# Shaping a minibinder for the flagellar assembly factor FliW

The binder covers a mixed surface on FliW from Spirochaetales: strands bearing aromatic and aliphatic side chains, loops with both nonpolar and charged residues, and a helical patch. All structures and binding outcomes here are computed, and none has been tested by experiment.

The target, possibly one domain of the protein: MTIDSRAFGSIDVDDKQIISFPKGILGFEDHHDFALLDASQAPFYWLQSLSNAQTAFVLISPDVFRKDYELSVVSAELELLEIVQKDDGDLVYRGSDESAELLVLSIVTVTADKNQMTANLQGPIIINPRDRLGMQGIQTDAKWKTKHFILQEMSQGEGG

The starting 89-residue minibinder: GLSLKEQIMKFADTAIAIVKKALELAEKGYVKNAEKDKDNPNATIYEIETPDARYVMSITRDGGEDIVLVAVKEGDKFFPVFLILPAQQ

Predicted starting complex, target first:
């Protein structure tokens, strides 16, 4: 499938790279189809809107710089992703509780001072790759903020 | 290979360099097209072309900050970046 990106020009993508976002992303709620692309520089991903060629997001897996990160979201909100959830009466889904095959990514913001590069850990991008459904979640754990300084937190946390 | 931290730092250095180059080229008059984003009236899209590369730069004014998305295509390679800068005067 060929898609148009104002930033990238015309790009051939596999249909399996197309992710449906039924509610879009915050600030882009009317954008419902995105292509998940490898950035030219690991470990980053690129999420390109198919609704507007100039709209895209840079993403990173949170466990790259915060190994203690765990998805914690209201279980009812994950119904958009059509995943099988444990029916134990718990109103909060926690990523450590189930082996649901979710891809969890955070939006990266790069600034002119690279030490100020941040990831949004409060509003993760959550993808069910089997069914190609995505959403922006809301973390229930208040320790996760919209601005986590990636390089600083790598230095404070003991990696691996 | 590079450590994961080194890869992240290299990405940030590359992103900053690409945005600075796109801004420099725009100031030097290499802009071939500038148009308002149809979906975001606060955003302007600049197309910049040199013999070696094509840049597409989107600048969105958001309060005291400019949000800059740049992609550069050089041959068959492209480098997408997203950068927030302090507001231009």
């Amino acid at each position: 499938m060929t898609i148009d990106s104002r930033a990238f020009g015309s790009i051939d993508v596999d249909d399996k790279q197309i992710i449906s976002f039924p509610k879009g992303i915050l600030g882009f709620e009317d954008h419902h189809d995105f292509a998940l692309l490898d950035a030219s520089q690991a470990p980053f991903y690129w999420l390109q809107s198919l609704s507007n060629a100039q709209t895209a997001f840079v993403l990173i897996s949170p466990d790259v710089f915060r190994k203690d990160y765990e998805l914690s979201v209201v279980s009812a909100e994950l119904e958009l992703l059509e995943i099988v959830q444990k029916d134990d009466g718990d109103l909060v889904y926690r990523g450590s509780d189930e082996s649901a095959e979710l891809l969890v990514l955070s939006i990266v913001t790069v600034t002119a001072d690279k030490n100020q590069m941040t990831a949004n850990l409060q509003g993760p991008i959550i993808i069910n790759p089997r069914d190609r459904l995505g959403m922006q979640g809301i973390q229930t754990d208040a320790k996760w903020k919209t601005k986590h300084f990636i390089l600083q937190e790598m230095s404070q946390g003991e990696g691996g | 290979g590079l450590s994961l931290k080194e890869q992240i730092m290299k990405f940030a250095d590359t992103a900053i360099a690409i945005v600075k180059k796109a801004l420099e080229l725009a100031e030097k008059g290499y802009v071939k097209n500038a148009e308002k984003d149809k979906d975001n009236p606060n955003a302007t899209i600049y197309e910049i072309e040199t013999p070696d590369a094509r840049y597409v730069m989107s600048i969105t004014r958001d309060g005291g900050e400019d949000i800059v998305l740049v992609a550069v295509k050089e041959g068959d390679k492209f480098f997408p970046v997203f950068l927030i800068l302090p507001a231009q005067q």

The binder's first helix lies against FliW P43, F44, M117 and L151. Its sheet meets the target loop carrying R6, A7 and F8, and its fifth strand runs beside FliW T109 to T111. Every edit is to the binder, and each mutant is compared with the reference, the best design so far.

## 1. F11Q + F82L

With F11Q + F82L, the design ranks worse than the start. Binder F11 originally rests against FliW Q41, F44 and V58, while binder F82 only grazes the target. The mutant cannot be placed with confidence. A polar amide may suit the largely nonpolar site of F11 poorly, though the edits are not separated.

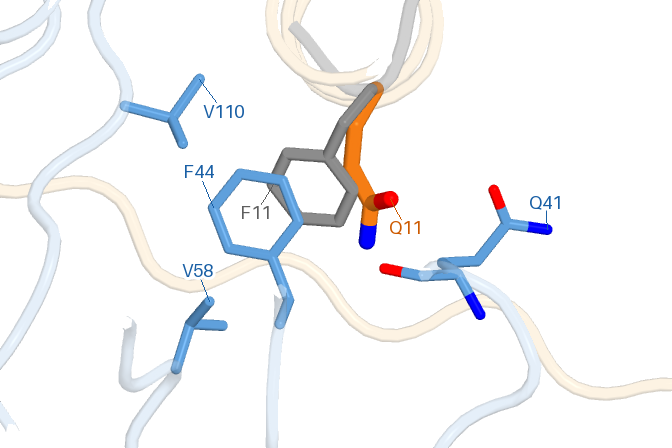
F11Q near FliW Q41, F44 and V58, with the old side chain gray, the new one orange and target residues blue. These views use one predicted model apiece and draw its polar contacts as dashes; the text goes by what most predictions agree on, which may be fewer bonds.

## 2. A71D

A71D leaves predicted binding about the same, and the start remains the reference. On the binder's fourth strand, alanine touches FliW A7 and F8, whereas aspartate touches R6 and A7. Binder E35 loses its salt bridge to FliW R6 while packing appears elsewhere, so the changes may cancel.

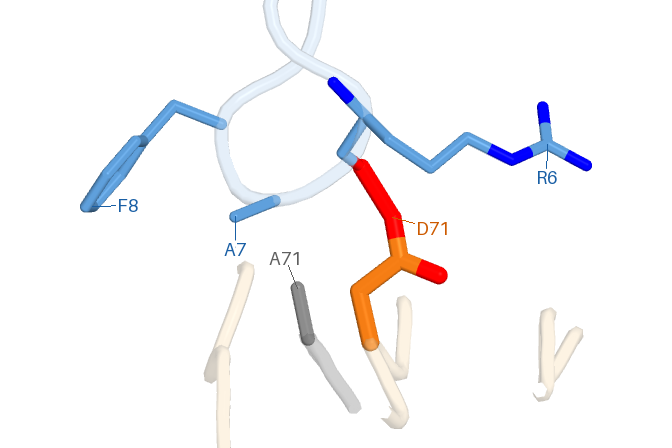
A71D beside FliW R6, A7 and F8.

## 3. P80R

P80R brings a predicted gain and becomes the reference. Proline, in the fifth strand, contacts FliW F8 and W46, and arginine keeps only W46, so contacts do not explain the gain. One possibility is that the strand prefers a residue with a backbone NH, which proline lacks.

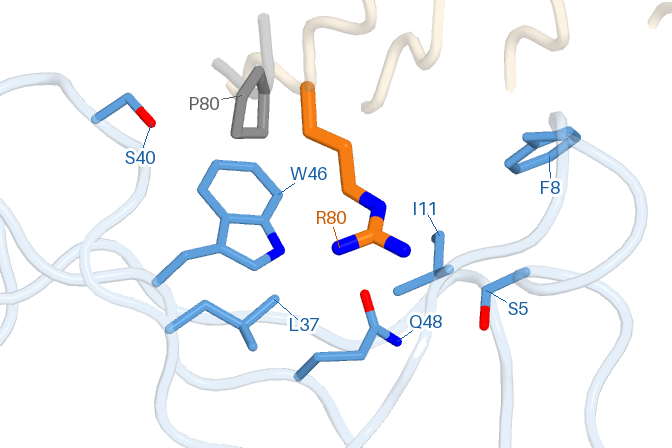
P80R among FliW F8, W46 and Q48.

## 4. Q7R + A71D

Q7R + A71D is far more likely to bind, by the model, and both edits are kept. Binder position 7, in the first helix, only brushes FliW A42 and P43, with arginine also skimming F44. Position 71 stays against FliW F8. Elsewhere, binder S58 gains contact with FliW Q54, and binder F82 with FliW V58. The earlier neutral result for A71D points toward Q7R, but it preceded P80R, so the credit stays with the pair.

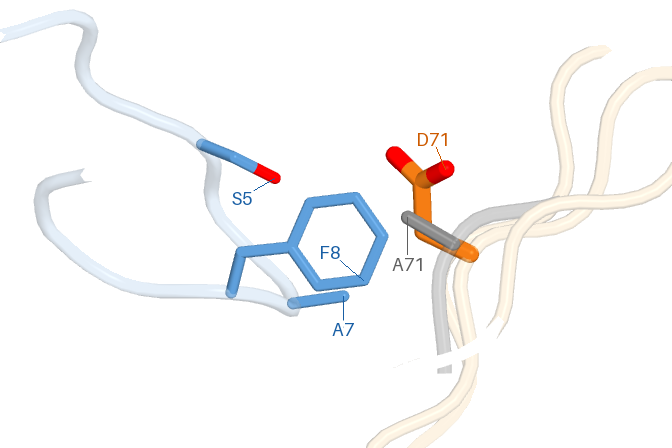
A71D with FliW S5, A7 and F8.

## 5. K5D + L83M

A large predicted loss follows K5D + L83M. Binder K5 lies against FliW L151; aspartate instead meets M154 and sits near the target's negatively charged E158. At binder position 83, methionine retains leucine's contacts with FliW V110 and T111 and adds A112. Charge repulsion is a plausible cause, although methionine may contribute.

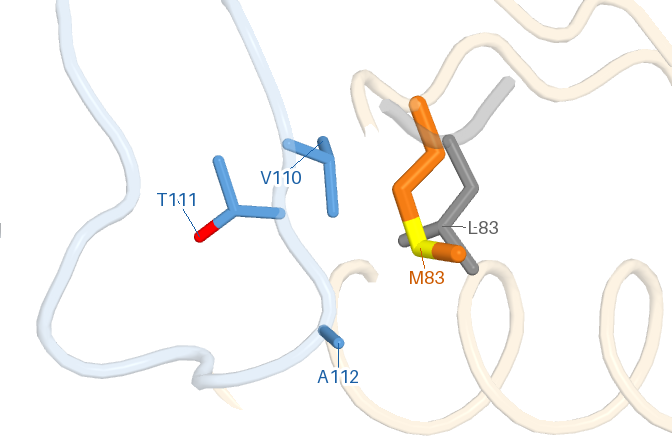
L83M against FliW V110, T111 and A112.

## 6. A12G + L83Q

The mutant A12G + L83Q ranks far worse. In the reference, binder A12 touches FliW K114, and binder L83 covers FliW V110 and T111. No reliable complex emerges for the mutant. Glycine could loosen the helix, and glutamine could weaken nonpolar packing.

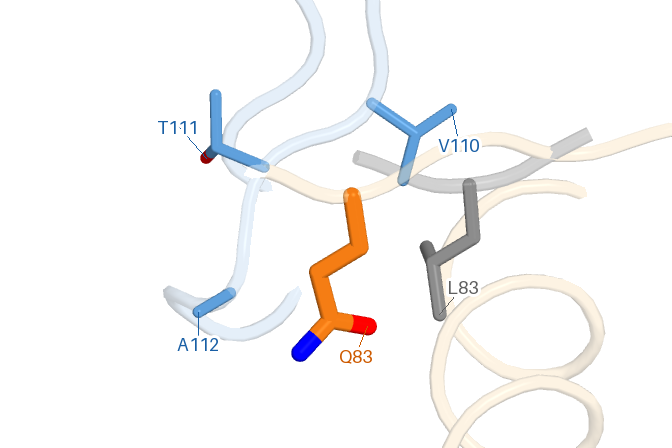
L83Q beside FliW V110, T111 and A112.

## 7. D71P + F78P

By the model, D71P + F78P makes binding far less likely. Both original residues contact FliW F8, and the mutant's position on the target is uncertain. Proline restricts the backbone and removes a hydrogen-bond donor, so placing it in the fourth and fifth strands probably disturbs the binder's sheet.

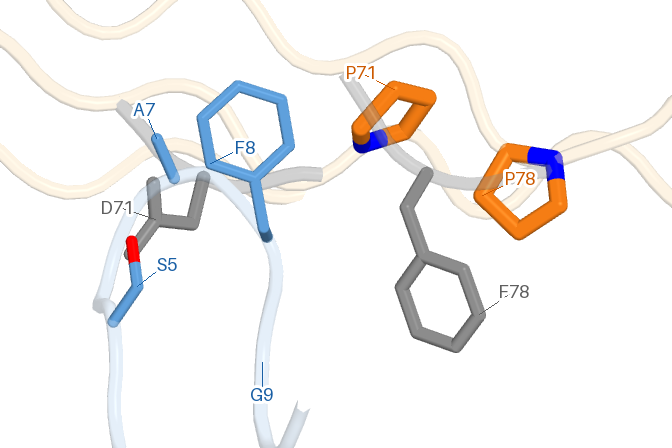
F78P and D71P near FliW A7, F8 and G9.

## 8. F78K + V81A

F78K + V81A ranks better and is carried forward. Lysine packs against FliW F8 as phenylalanine does, and binder position 81 remains at the fringe of FliW W46. No new contact accounts for the gain. Lysine may offer its hydrocarbon stem to the ring while keeping its charge in water, but either edit could be responsible.

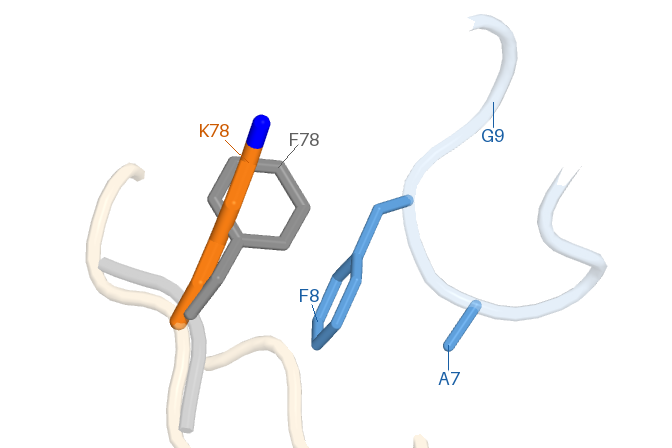
F78K next to FliW A7, F8 and G9.

## 9. E47I + K78F

E47I + K78F gives a predicted loss. Binder E47, on the second strand, forms a salt bridge with FliW R6, whereas isoleucine finds no lasting contact. Position 78 touches FliW F8 either way, and binder R80 loses a hydrogen bond to the backbone of FliW A53. The missing charge pair may matter, as may undoing F78K.

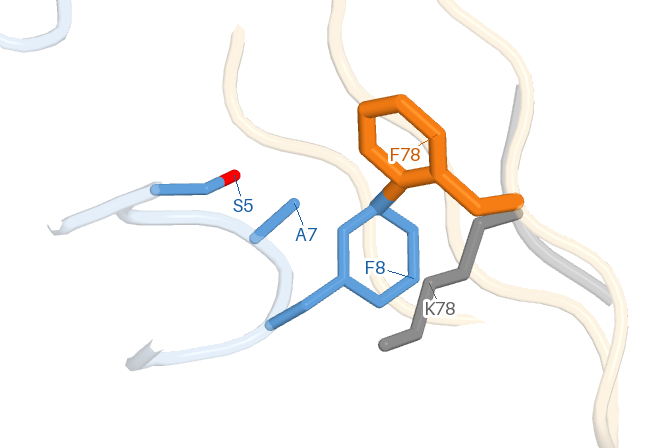
K78F near FliW S5, A7 and F8.

## 10. F11S + N33W

For F11S + N33W, the predicted loss is large. Binder F11 sits against FliW Q41, F44 and V58, while binder N33, on the first strand, hardly reaches FliW R6. The mutant yields no trustworthy arrangement. Like mutant 1, it suggests that the helix needs a large nonpolar group at position 11, though both carry a second edit.

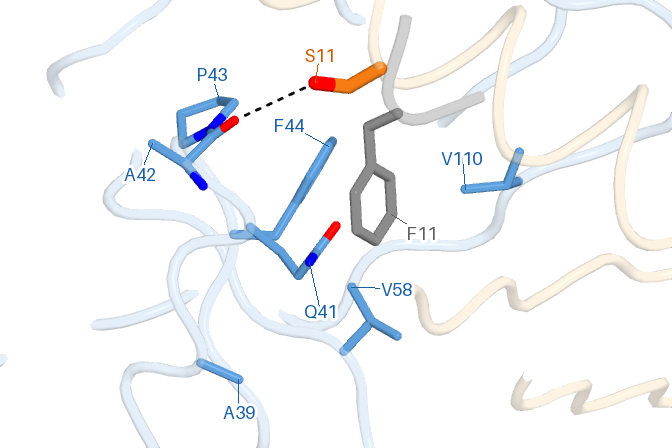
F11S among FliW Q41, F44 and V58.

## 11. D13W

D13W alone ranks far worse. Binder D13, in the first helix, lies against FliW K114 and forms a salt bridge with it. With tryptophan, the model settles on no dependable complex. The cost could come from losing the charge pair, adding a bulky ring, or both.

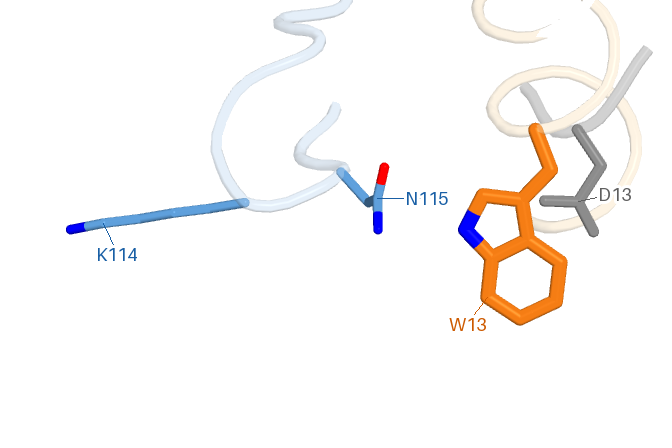
D13W beside FliW K114 and N115.

## 12. A15F + D39E

The ranking hardly moves with A15F + D39E, and neither edit is kept. Alanine in the first helix just reaches FliW V110, while phenylalanine packs against W46, V58 and V110. In a binder loop, glutamate turns a glancing contact with FliW N52 into a hydrogen bond. Extra contacts evidently need not improve predicted binding.

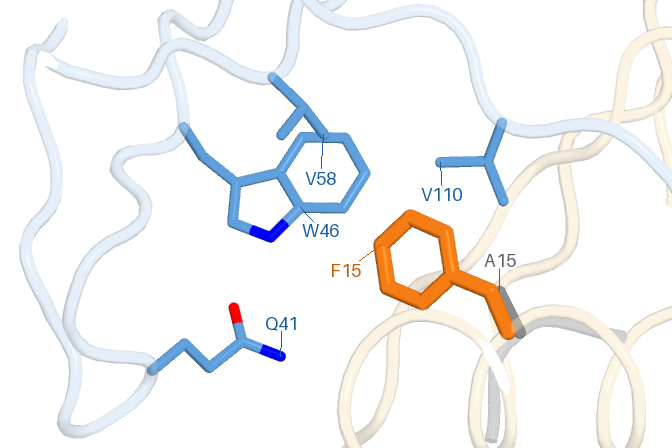
A15F facing FliW W46, V58 and V110.

## 13. R7Q + R80P

Restoring two starting residues with R7Q + R80P causes a large predicted loss. Position 7 stays marginal. In this reference, binder R80 rests on FliW W46 and hydrogen-bonds to Q48 and the A53 backbone. Proline touches FliW A7, F8 and W46 but cannot make those bonds. Binder E35 and E47 also lose their salt bridges to FliW R6, so lost polar contacts are a likely explanation.

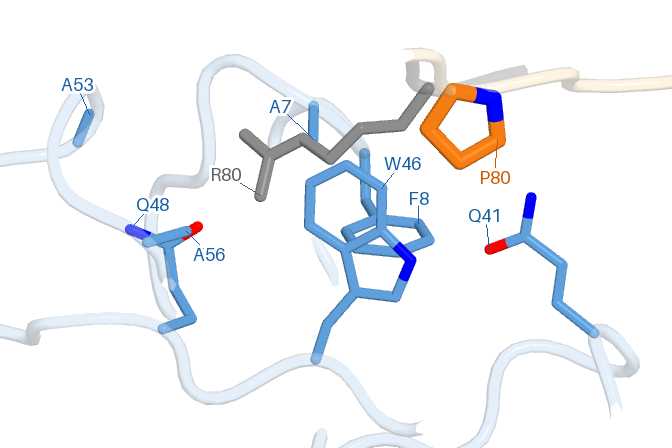
R80P with FliW F8, W46, Q48 and A53.

## 14. D37H + R80M

D37H + R80M is far less likely to bind, by the model. Histidine preserves the binder loop's hydrogen bond to FliW N52 and adds one to Q54. Methionine contacts FliW A7, W46 and A56 but gives up arginine's hydrogen bonds. This suggests that position 80 benefits from arginine's polar tip as well as from lacking proline, although D37H may share the cost.

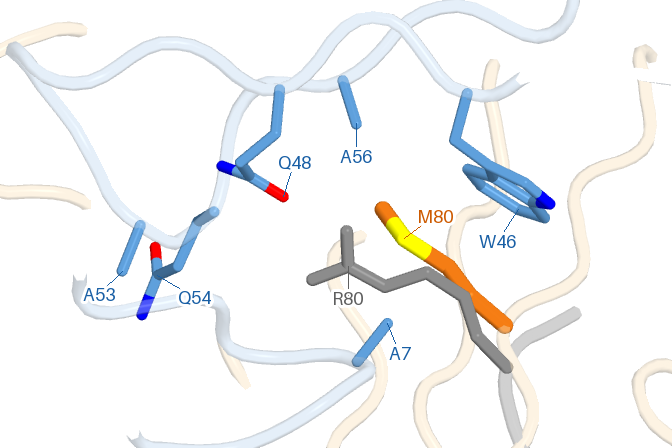
R80M among FliW W46, Q48, A53 and A56.

## 15. F82L + I84T

A predicted gain makes F82L + I84T the new reference. In the fifth strand, leucine retains phenylalanine's contacts with FliW W46 and V58. Threonine, like isoleucine, lies against FliW T109 and keeps the backbone hydrogen bond to V110; both are branched residues suited to strands. Binder I16 gains contact with FliW K114, but the contacts otherwise say little about the gain. Tolerance of F82L here further implicates F11Q in mutant 1.

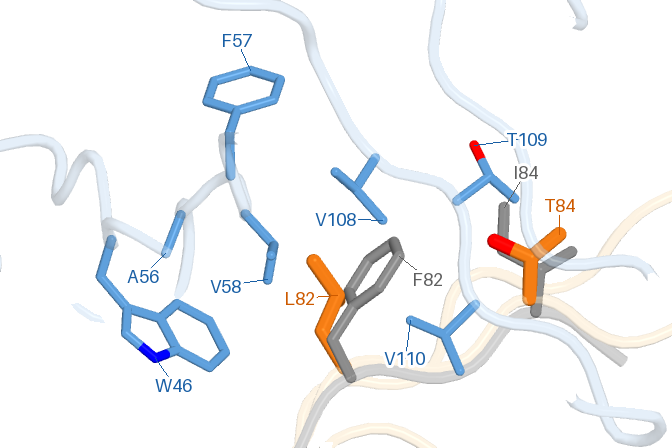
F82L and I84T along FliW W46, V58, T109 and V110.

## 16. R54W + D71W

R54W + D71W ranks about level with the reference and is not kept. On the third strand, position 54 trades a hydrogen bond to the backbone of FliW R6 for packing against A7. Binder W71 retains FliW A7 and F8 and adds S5, I11 and A53, while binder R80 loses its bond to FliW A53. Added packing may offset the lost hydrogen bonds.

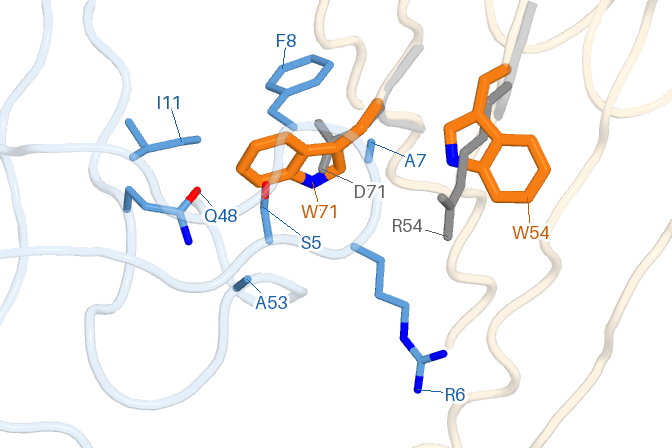
D71W and R54W around FliW R6, A7, F8 and A53.

## The resulting design and what FliW favors

The best design overall is mutant 15, carrying Q7R + A71D + F78K + P80R + V81A + F82L + I84T. It ranks far better than the start, and its interface is predicted with confidence.

Its sequence: GLSLKERIMKFADTAIAIVKKALELAEKGYVKNAEKDKDNPNATIYEIETPDARYVMSITRDGGEDIVLVDVKEGDKKFRALLTLPAQQ

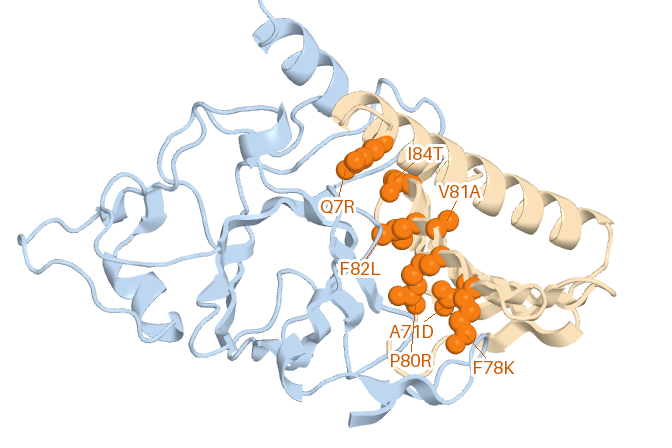
The final complex, with FliW pale blue, the binder pale orange and side chains that differ from the start as orange spheres.

In the binder's first helix, the predictions favor a nonpolar face, including L4, I8 and a large ring at 11 against FliW F44 and V58, plus aspartate at 13 for FliW K114. Arginine at 7 accompanies a large predicted gain despite little contact.

In the sheet, they favor acidic residues at 35 and 47 facing FliW R6, and arginine at 80 to pack on FliW W46 while donating hydrogen bonds. Leucines fit at 82 and 83, lysine at 78, and a strand-friendly residue at 84 to pair with the backbone of FliW V110. Position 71 accepts small, acidic or aromatic side chains.

The predictions argue against prolines in the contacting strands, glycine at 12, polar replacements at 11 or 83, tryptophan at 13, and a negative charge at 5 near FliW E158. Most of these preferences are inferred from paired edits and remain tentative.